# Reshaping a minibinder against a Cro/CI family regulator

The surface our binder covered was a strip of aromatic and aliphatic side chains, edged with lysines and a glutamate. It belonged to a Cro/CI family transcriptional regulator from Enterobacterales, or possibly one domain of that protein. The binder was an 86-residue helical miniprotein. All structures here were computed, and every change in binding was a prediction rather than a measurement.

The target sequence: MLKKTVINYFGGTVATAKVLNVSKSTVSLWEEVIPWKYALLIEKLTQKKLMLDVNLYQNKTIRTLKNNSI

The starting binder: SLRDRRLIREAIRLFLEAWRLHKAGDTKGVRETLKEMVEVLPKMESDRVREKFFLEAMNEAKNDPEMEDFLRELMAEALEIIEAQQ

Predicted complex (target, then binder):
Amino acid sequence: MLKKTVINYFGGTVATAKVLNVSKSTVSLWEEVIPWKYALLIEKLTQKKLMLDVNLYQNKTIRTLKNNSI
Amino acid sequence: SLRDRRLIREAIRLFLEAWRLHKAGDTKGVRETLKEMVEVLPKMESDRVREKFFLEAMNEAKNDPEMEDFLRELMAEALEIIEAQQ
């Protein structure tokens, strides 16, 4: 789930932070792909109007986990 | 850690059990399993370990859209319950 998509959907960083009950700085510090847990919460909150794209997380996180000794 | 790996395995077992109960139409059993998952997930060291569990569970649901959707909803509900307890 892209940060730009989320910010556009809720109408800004402050509005997004309010919906998630987190600080403005929490949302402001997000990179291009938002944390997986917020993506799942937003997916449920928006009734799947926004959805977690697993490909954004699997390609990055699976490679990282495999390269790090688990 | 070894503790986190055991917790991931337990969370995977709980997910697979919840899926089996869901297919059987046992909504009460799914809710009881969700309660167990809400107890297991916070014991993991970090959100990175919980992400590893989630991605491993997504792999279990590979090529099964109903199972994938069930996982997404189960995990979102568990995360909401955990957050409300803080």

On helix 3 of the binder, Arg50, Glu51 and Phe54 gathered around target Trp36, while Asp47 paired with target Lys37. On helix 4, Met75 and Leu79 also met that tryptophan, and charged side chains reached the target's Glu43, Lys44 and Lys48.

A script chose the mutations, all in the binder. Each mutant was built from and compared with the incumbent, the best design up to that point.

## Lys52Leu and Arg72Gln

Our first mutant, Lys52Leu with Arg72Gln, was expected to reduce affinity sharply. Arg72 had lain against target Leu40, formed a salt bridge with Glu43 and hydrogen-bonded to the backbone of the target's Leu52. Glutamine, shorter and neutral, kept only Leu40. The binder's new leucine found target Leu65, but the pose shifted, and the lost polar anchoring probably outweighed that gain.

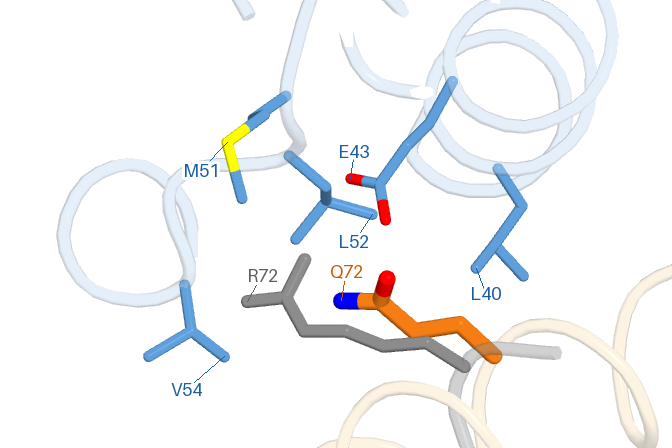
Arg72Gln near target Leu40, Glu43 and Leu52, with the old side chain gray, the new one orange and target residues blue. The close-ups each come from a single predicted structure, whose polar contacts are dashed; the description keeps to bonds found in a majority of the models.

## Met58Ser and Asp69Gln

Met58Ser and Asp69Gln together left expected affinity about unchanged. Binder position 58 traded target Val54 for Tyr57 and a backbone hydrogen bond to Gln58, while position 69 lost its salt bridge to target Lys48. The binder shifted and rearranged its contacts around target Trp36. Gains and losses may have cancelled, and the incumbent stayed.

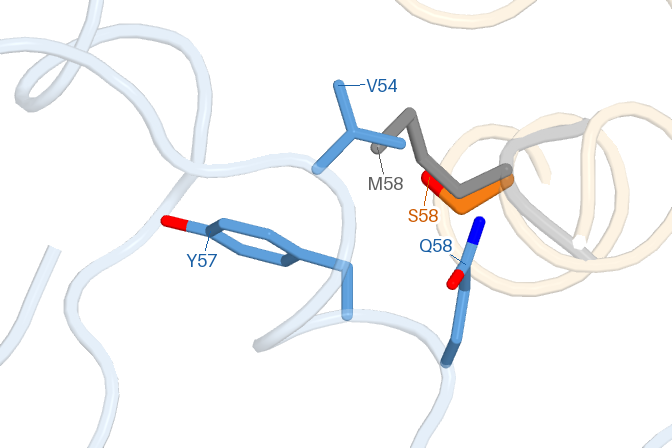
Met58Ser beside target Val54, Tyr57 and Gln58, with the old binder laid onto the new pose.

## Glu51Leu, Lys52Gln, Leu55Met and Arg72Tyr

With Glu51Leu, Lys52Gln, Leu55Met and Arg72Tyr, we saw a plain reduction in expected affinity. In a different pose, binder Leu51 added the target's Leu52 and Tyr57, Met55 moved to target Val54, and Gln52 stayed unengaged. Binder Tyr72 hydrogen-bonded to target Glu43, but a neutral phenol could not reproduce arginine's salt bridge, which may explain part of the loss.

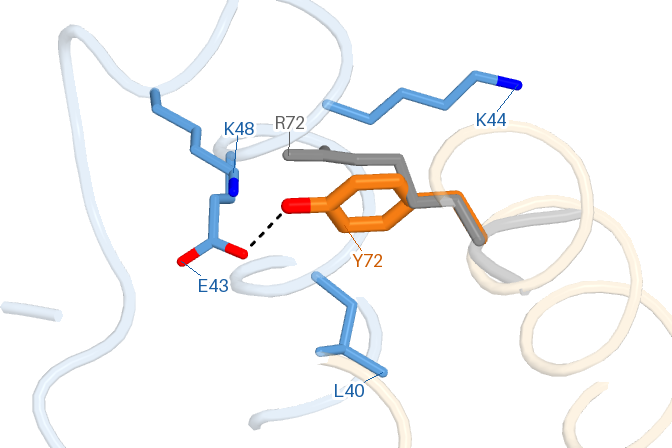
Arg72Tyr among target Leu40, Glu43, Lys44 and Lys48, with the old binder laid onto the new pose.

## Phe54Val and Leu79Glu

The pair Phe54Val and Leu79Glu was expected to reduce affinity greatly. No reliable placement emerged, so we could reason only from the old contacts. Binder Phe54 had spanned the target's Trp36, Leu40 and Leu52, and Leu79 had rested against target Trp36 and Lys37. Shrinking one and charging the other plausibly undermined the hydrophobic centre.

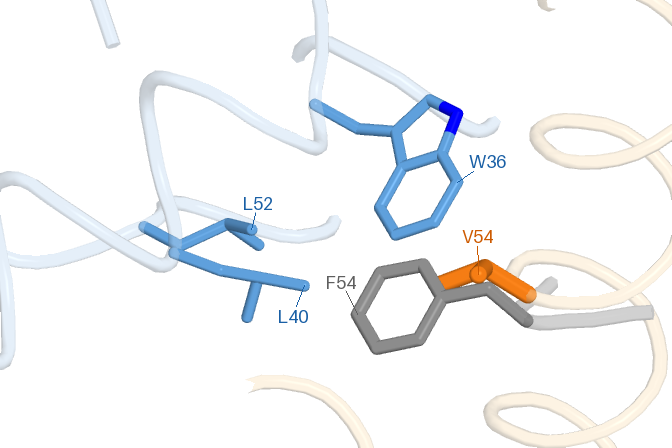
Phe54Val with target Trp36, Leu40 and Leu52.

## Leu55Phe, Glu68Gln, Met75Gln and Leu79Met

Expected affinity fell steeply with Leu55Phe, Glu68Gln, Met75Gln and Leu79Met, and the binder's position became uncertain. Its Met75 had covered target Trp36 and Leu40, a greasy site ill suited to an amide. But Leu55, against target Tyr57, changed too, as did Leu79 and the peripheral Glu68, so we could not assign blame.

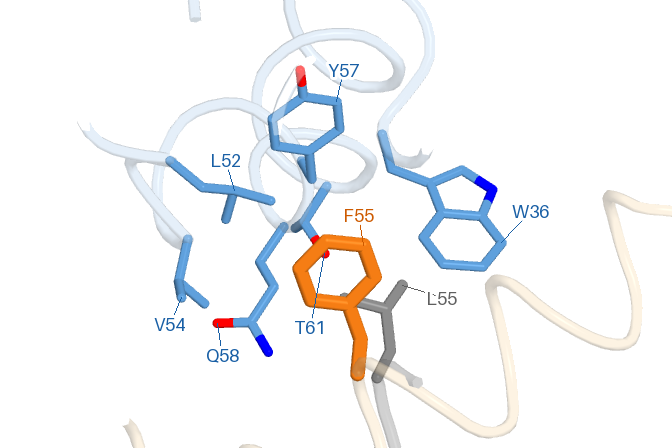
Leu55Phe near target Val54, Tyr57 and Gln58.

## Arg5Gln, Phe54Leu, Met75Thr and Glu80Arg

Combining Arg5Gln, Phe54Leu, Met75Thr and Glu80Arg was expected to reduce affinity severely. The complex could not be modelled with confidence. Binder Arg5 had been away from the interface, but the other mutations shortened side chains covering target Trp36 and Leu40, and put a positive charge where Glu80 had paired with target Lys44. Either could have hurt.

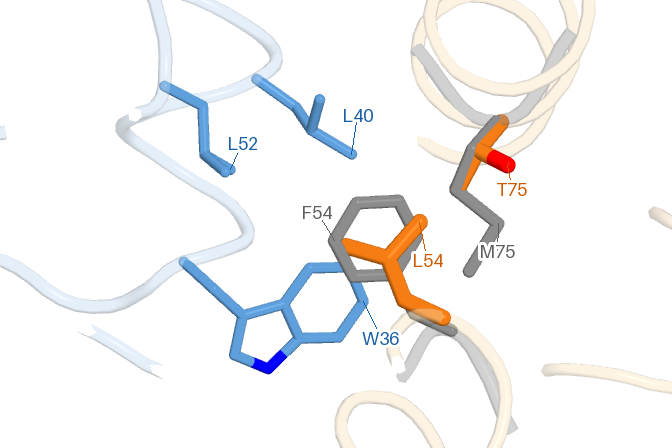
Phe54Leu and Met75Thr with target Trp36, Leu40 and Leu52.

## Glu51Val, Phe54Asn, Glu68Asp and Glu77Arg

For Glu51Val, Phe54Asn, Glu68Asp and Glu77Arg, the prediction was a large reduction in affinity, without a dependable pose. The binder's Glu68 and Glu77 had only grazed the target, whereas Glu51 and Phe54 had both leaned on its Trp36. A small polar asparagine in place of the phenyl ring was the likeliest problem.

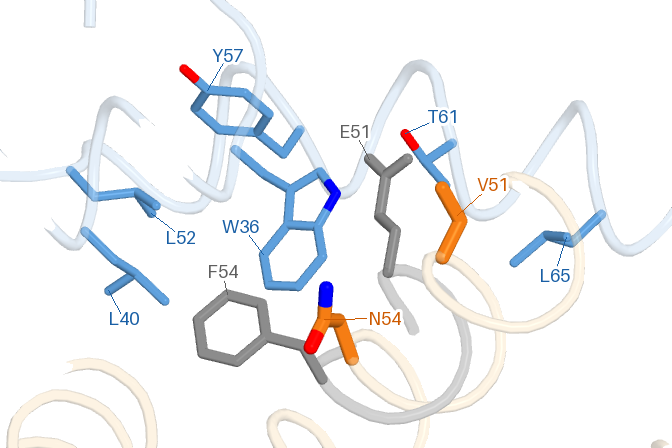
Glu51Val and Phe54Asn near target Trp36, Leu40 and Leu52, with the mutant laid onto the earlier pose.

## Lys52Ser, Phe54Val, Asp69Leu and Glu77Asp

Lys52Ser, Phe54Val, Asp69Leu and Glu77Asp were also expected to reduce affinity heavily. No trustworthy arrangement was found. Binder positions 52 and 77 had contributed little contact, but leucine at 69 could not pair with target Lys48, and valine at 54 presumably lacked the reach to cover the hydrophobic patch.

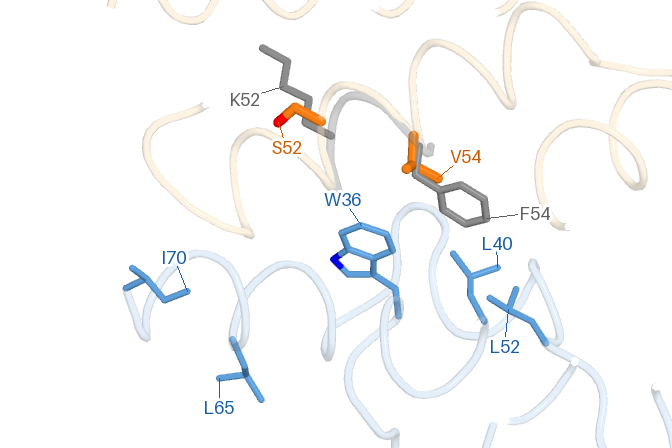
Phe54Val and Lys52Ser with target Trp36, Leu40, Leu52 and Leu65.

## Arg50Tyr, Phe54Leu, Glu68Asp and Glu73Asp

A large drop in expected affinity followed Arg50Tyr, Phe54Leu, Glu68Asp and Glu73Asp. Here we had a pose to inspect. The binder's Leu54 retained target Trp36 and Leu40 but missed the target's Leu52. Binder Tyr50 added target Lys37, while Asp47 lost its backbone hydrogen bond to Trp36. The shortened acids also withdrew, with Asp73 no longer forming a salt bridge to target Lys48. Side-chain reach seemed to matter even when chemistry was conserved.

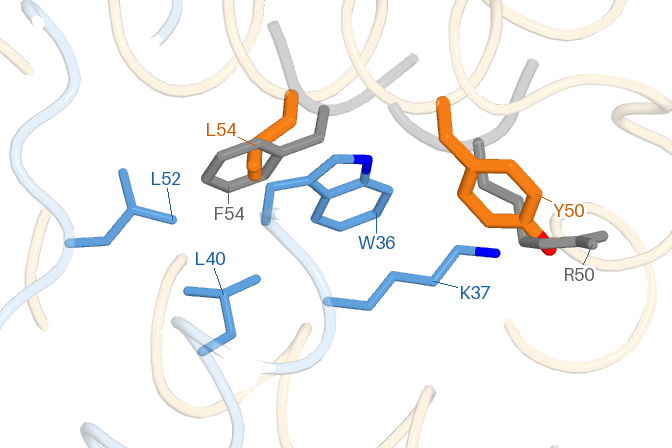
Phe54Leu and Arg50Tyr with target Trp36, Lys37, Leu40 and Leu52.

## Glu51Asp and Leu55Met

Glu51Asp with Leu55Met was expected to reduce affinity markedly, and left the docking unresolved. The original residues had touched target Trp36 and Tyr57, respectively. Aspartate offers an aromatic ring less aliphatic surface than glutamate does, but the contacts did not really explain so large an effect.

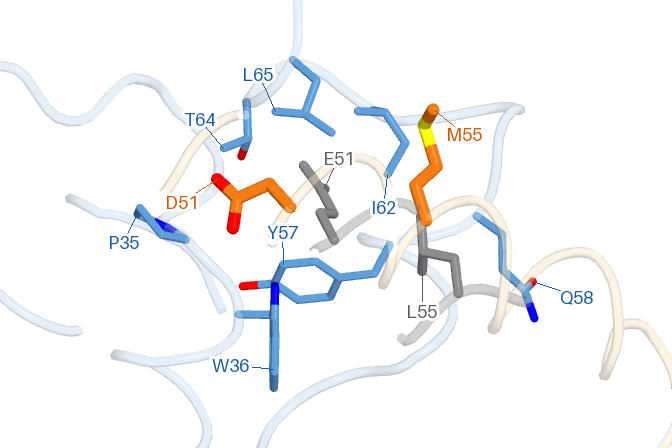
Glu51Asp and Leu55Met near target Pro35, Trp36 and Tyr57.

## Arg50Ala, Phe54Val, Met58Asp and Asp69Glu

Next came Arg50Ala, Phe54Val, Met58Asp and Asp69Glu, with greatly reduced expected affinity and no convincing pose. Glutamate preserved the charge facing target Lys48. The other mutations, however, stripped bulk from around target Trp36 and put an acid where methionine had met the target's Val54, probably leaving helix 3 little to grip with.

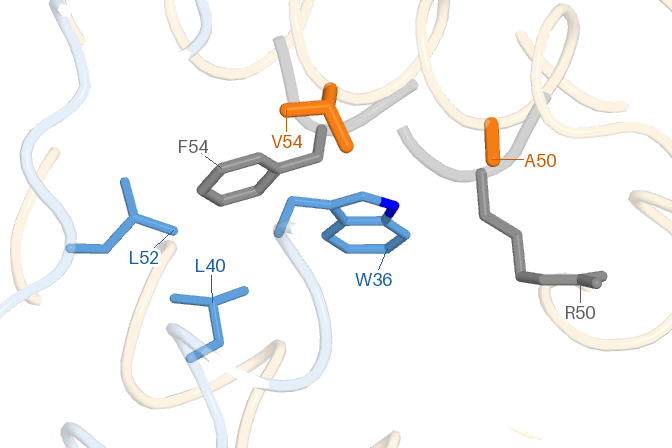
Phe54Val and Arg50Ala by target Trp36, Leu40 and Leu52, with the mutant laid onto the earlier pose.

## Glu51Asp, Phe54Leu, Asp69Asn and Arg72Glu

The mutant carrying Glu51Asp, Phe54Leu, Asp69Asn and Arg72Glu was expected to reduce affinity drastically. Its placement was again uncertain. Glutamate at binder position 72 would have faced target Glu43, turning attraction into repulsion, although the smaller residues around target Trp36 and the lost charge opposite Lys48 could also have contributed.

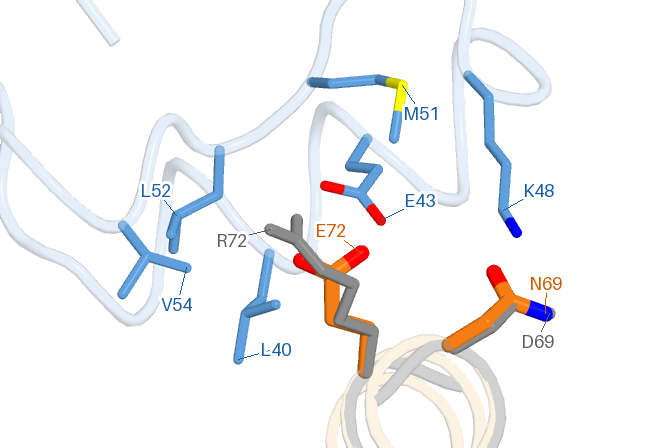
Arg72Glu and Asp69Asn near target Glu43, Lys48 and Leu52, with the mutant laid onto the earlier pose.

## Pro42Leu and Asp69Ser

Pro42Leu and Asp69Ser were expected to enhance affinity greatly, and this mutant became the incumbent. Binder Ser69 replaced the salt bridge to target Lys48 with a hydrogen bond. Position 42, in helix 2, made no lasting target contact before or after. Removing a proline may have steadied that helix, but the contacts did not account for the gain, and neither mutation was tested alone.

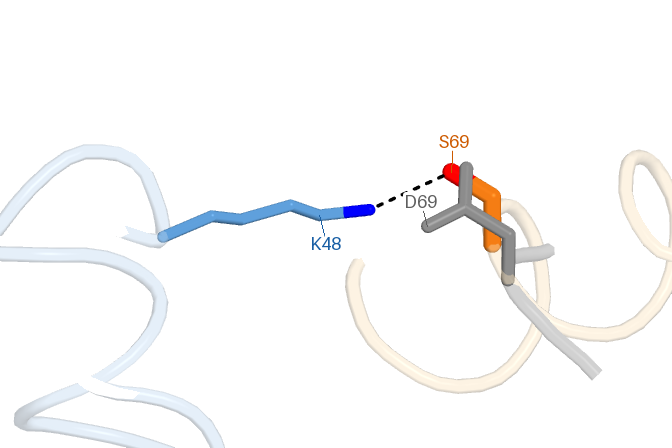
Asp69Ser with target Lys48.

## Asp47Trp, Arg50Ile, Glu51Leu and Leu79Gln

Against this incumbent, Asp47Trp, Arg50Ile, Glu51Leu and Leu79Gln were expected to reduce affinity substantially. The new helix 3 residues all touched target Trp36, but salt bridges to the target's Lys37 and Lys60 disappeared. Binder Gln79 hydrogen-bonded to the Lys37 backbone while giving up Trp36 and Leu40. Binder Phe54 and Arg72 lost target Leu40 as well, suggesting that extra grease around the tryptophan could not compensate for a loosened centre.

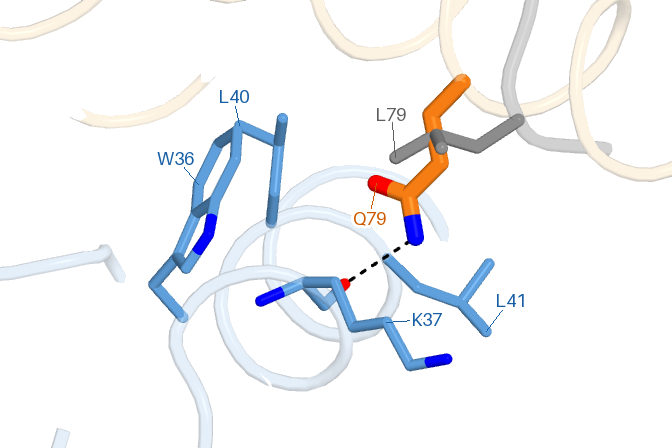
Leu79Gln with target Trp36, Lys37, Leu40 and Leu41.

## Asn59Glu, Glu77Asp, Leu79Ile and Glu83Met

Asn59Glu, Glu77Asp, Leu79Ile and Glu83Met gave a clear enhancement in expected affinity, and all were carried into a new incumbent. On binder helix 4, Asp77 gained a salt bridge to target Lys44, and Ile79 added target Leu41. Where Glu83 had only brushed that leucine, methionine settled against it and target Tyr38. Binder Glu59 merely skimmed target Gln58, and Glu51 lost its bridge to Lys60. The broader helix 4 footprint was the plausible benefit.

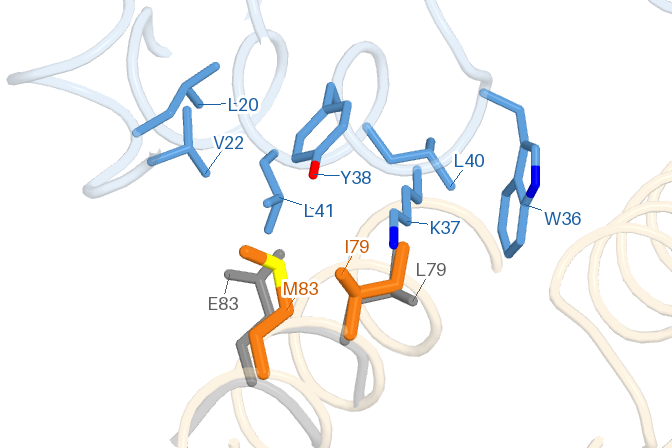
Leu79Ile and Glu83Met with target Trp36, Lys37, Tyr38, Leu40 and Leu41.

## Glu59Gln and Ile79Leu

Glu59Gln with Ile79Leu made no appreciable difference to expected affinity, so the incumbent remained. Binder position 59 stayed marginal, Leu79 let go of target Leu41, and Met83 lost target Tyr38. This suggested that neither isoleucine nor those particular contacts had been essential to the preceding gain.

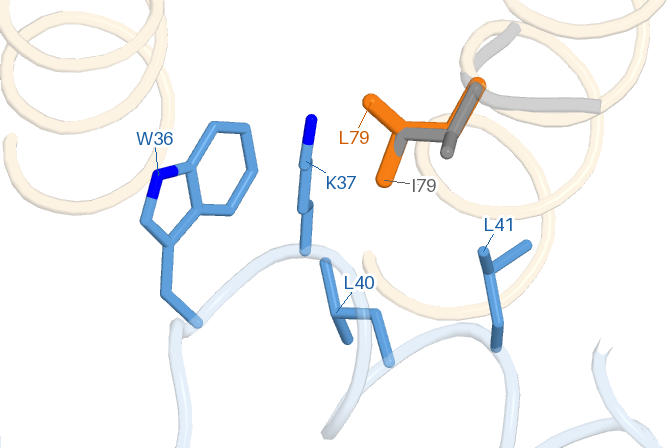
Ile79Leu with target Trp36, Lys37, Leu40 and Leu41.

## The resulting design

The best design overall carried Pro42Leu, Asn59Glu, Asp69Ser, Glu77Asp, Leu79Ile and Glu83Met. Its interface was modelled confidently, and its expected affinity was greatly enhanced over the start.

Its sequence: SLRDRRLIREAIRLFLEAWRLHKAGDTKGVRETLKEMVEVLLKMESDRVREKFFLEAMEEAKNDPEMESFLRELMADAIEIIMAQQ

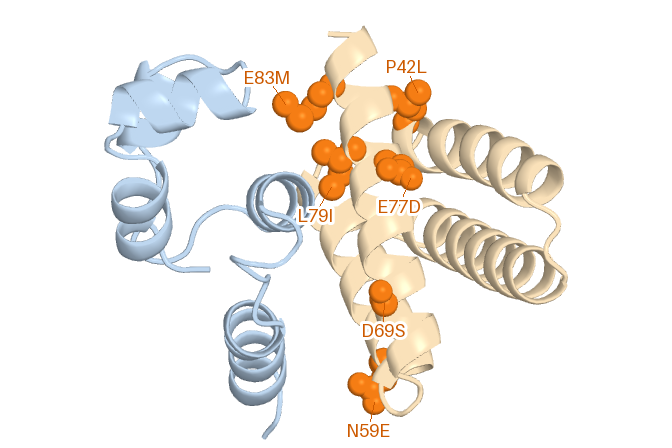
The final complex, with the target pale blue, the binder pale orange and side chains differing from the start as orange spheres.

## What this target wanted

The predictions favored a hydrophobic centre over the target's Trp36, Leu40 and Leu52, supplied by binder Phe54, Met75 and leucine or isoleucine at 79. Every mutant with a smaller residue at 54, or a polar one at 75 or 79, had much lower predicted affinity, though each carried other mutations too.

Around that centre, they favored complementary charges: binder Arg72 against target Glu43, Asp47 against Lys37, and Asp77 and Glu80 against Lys44. Long side chains at binder positions 50 and 51 flanked the tryptophan, Leu55 met target Tyr57, and Met83 extended the cover to Leu41. Binder position 69 did not appear to need a charge, and leucine at 42 with serine at 69 was favored as a pair.

The changes to avoid, on these predictions, were shrinking the central ring, putting polar groups on the hydrophobic patch, and removing or reversing the charge of binder Arg72.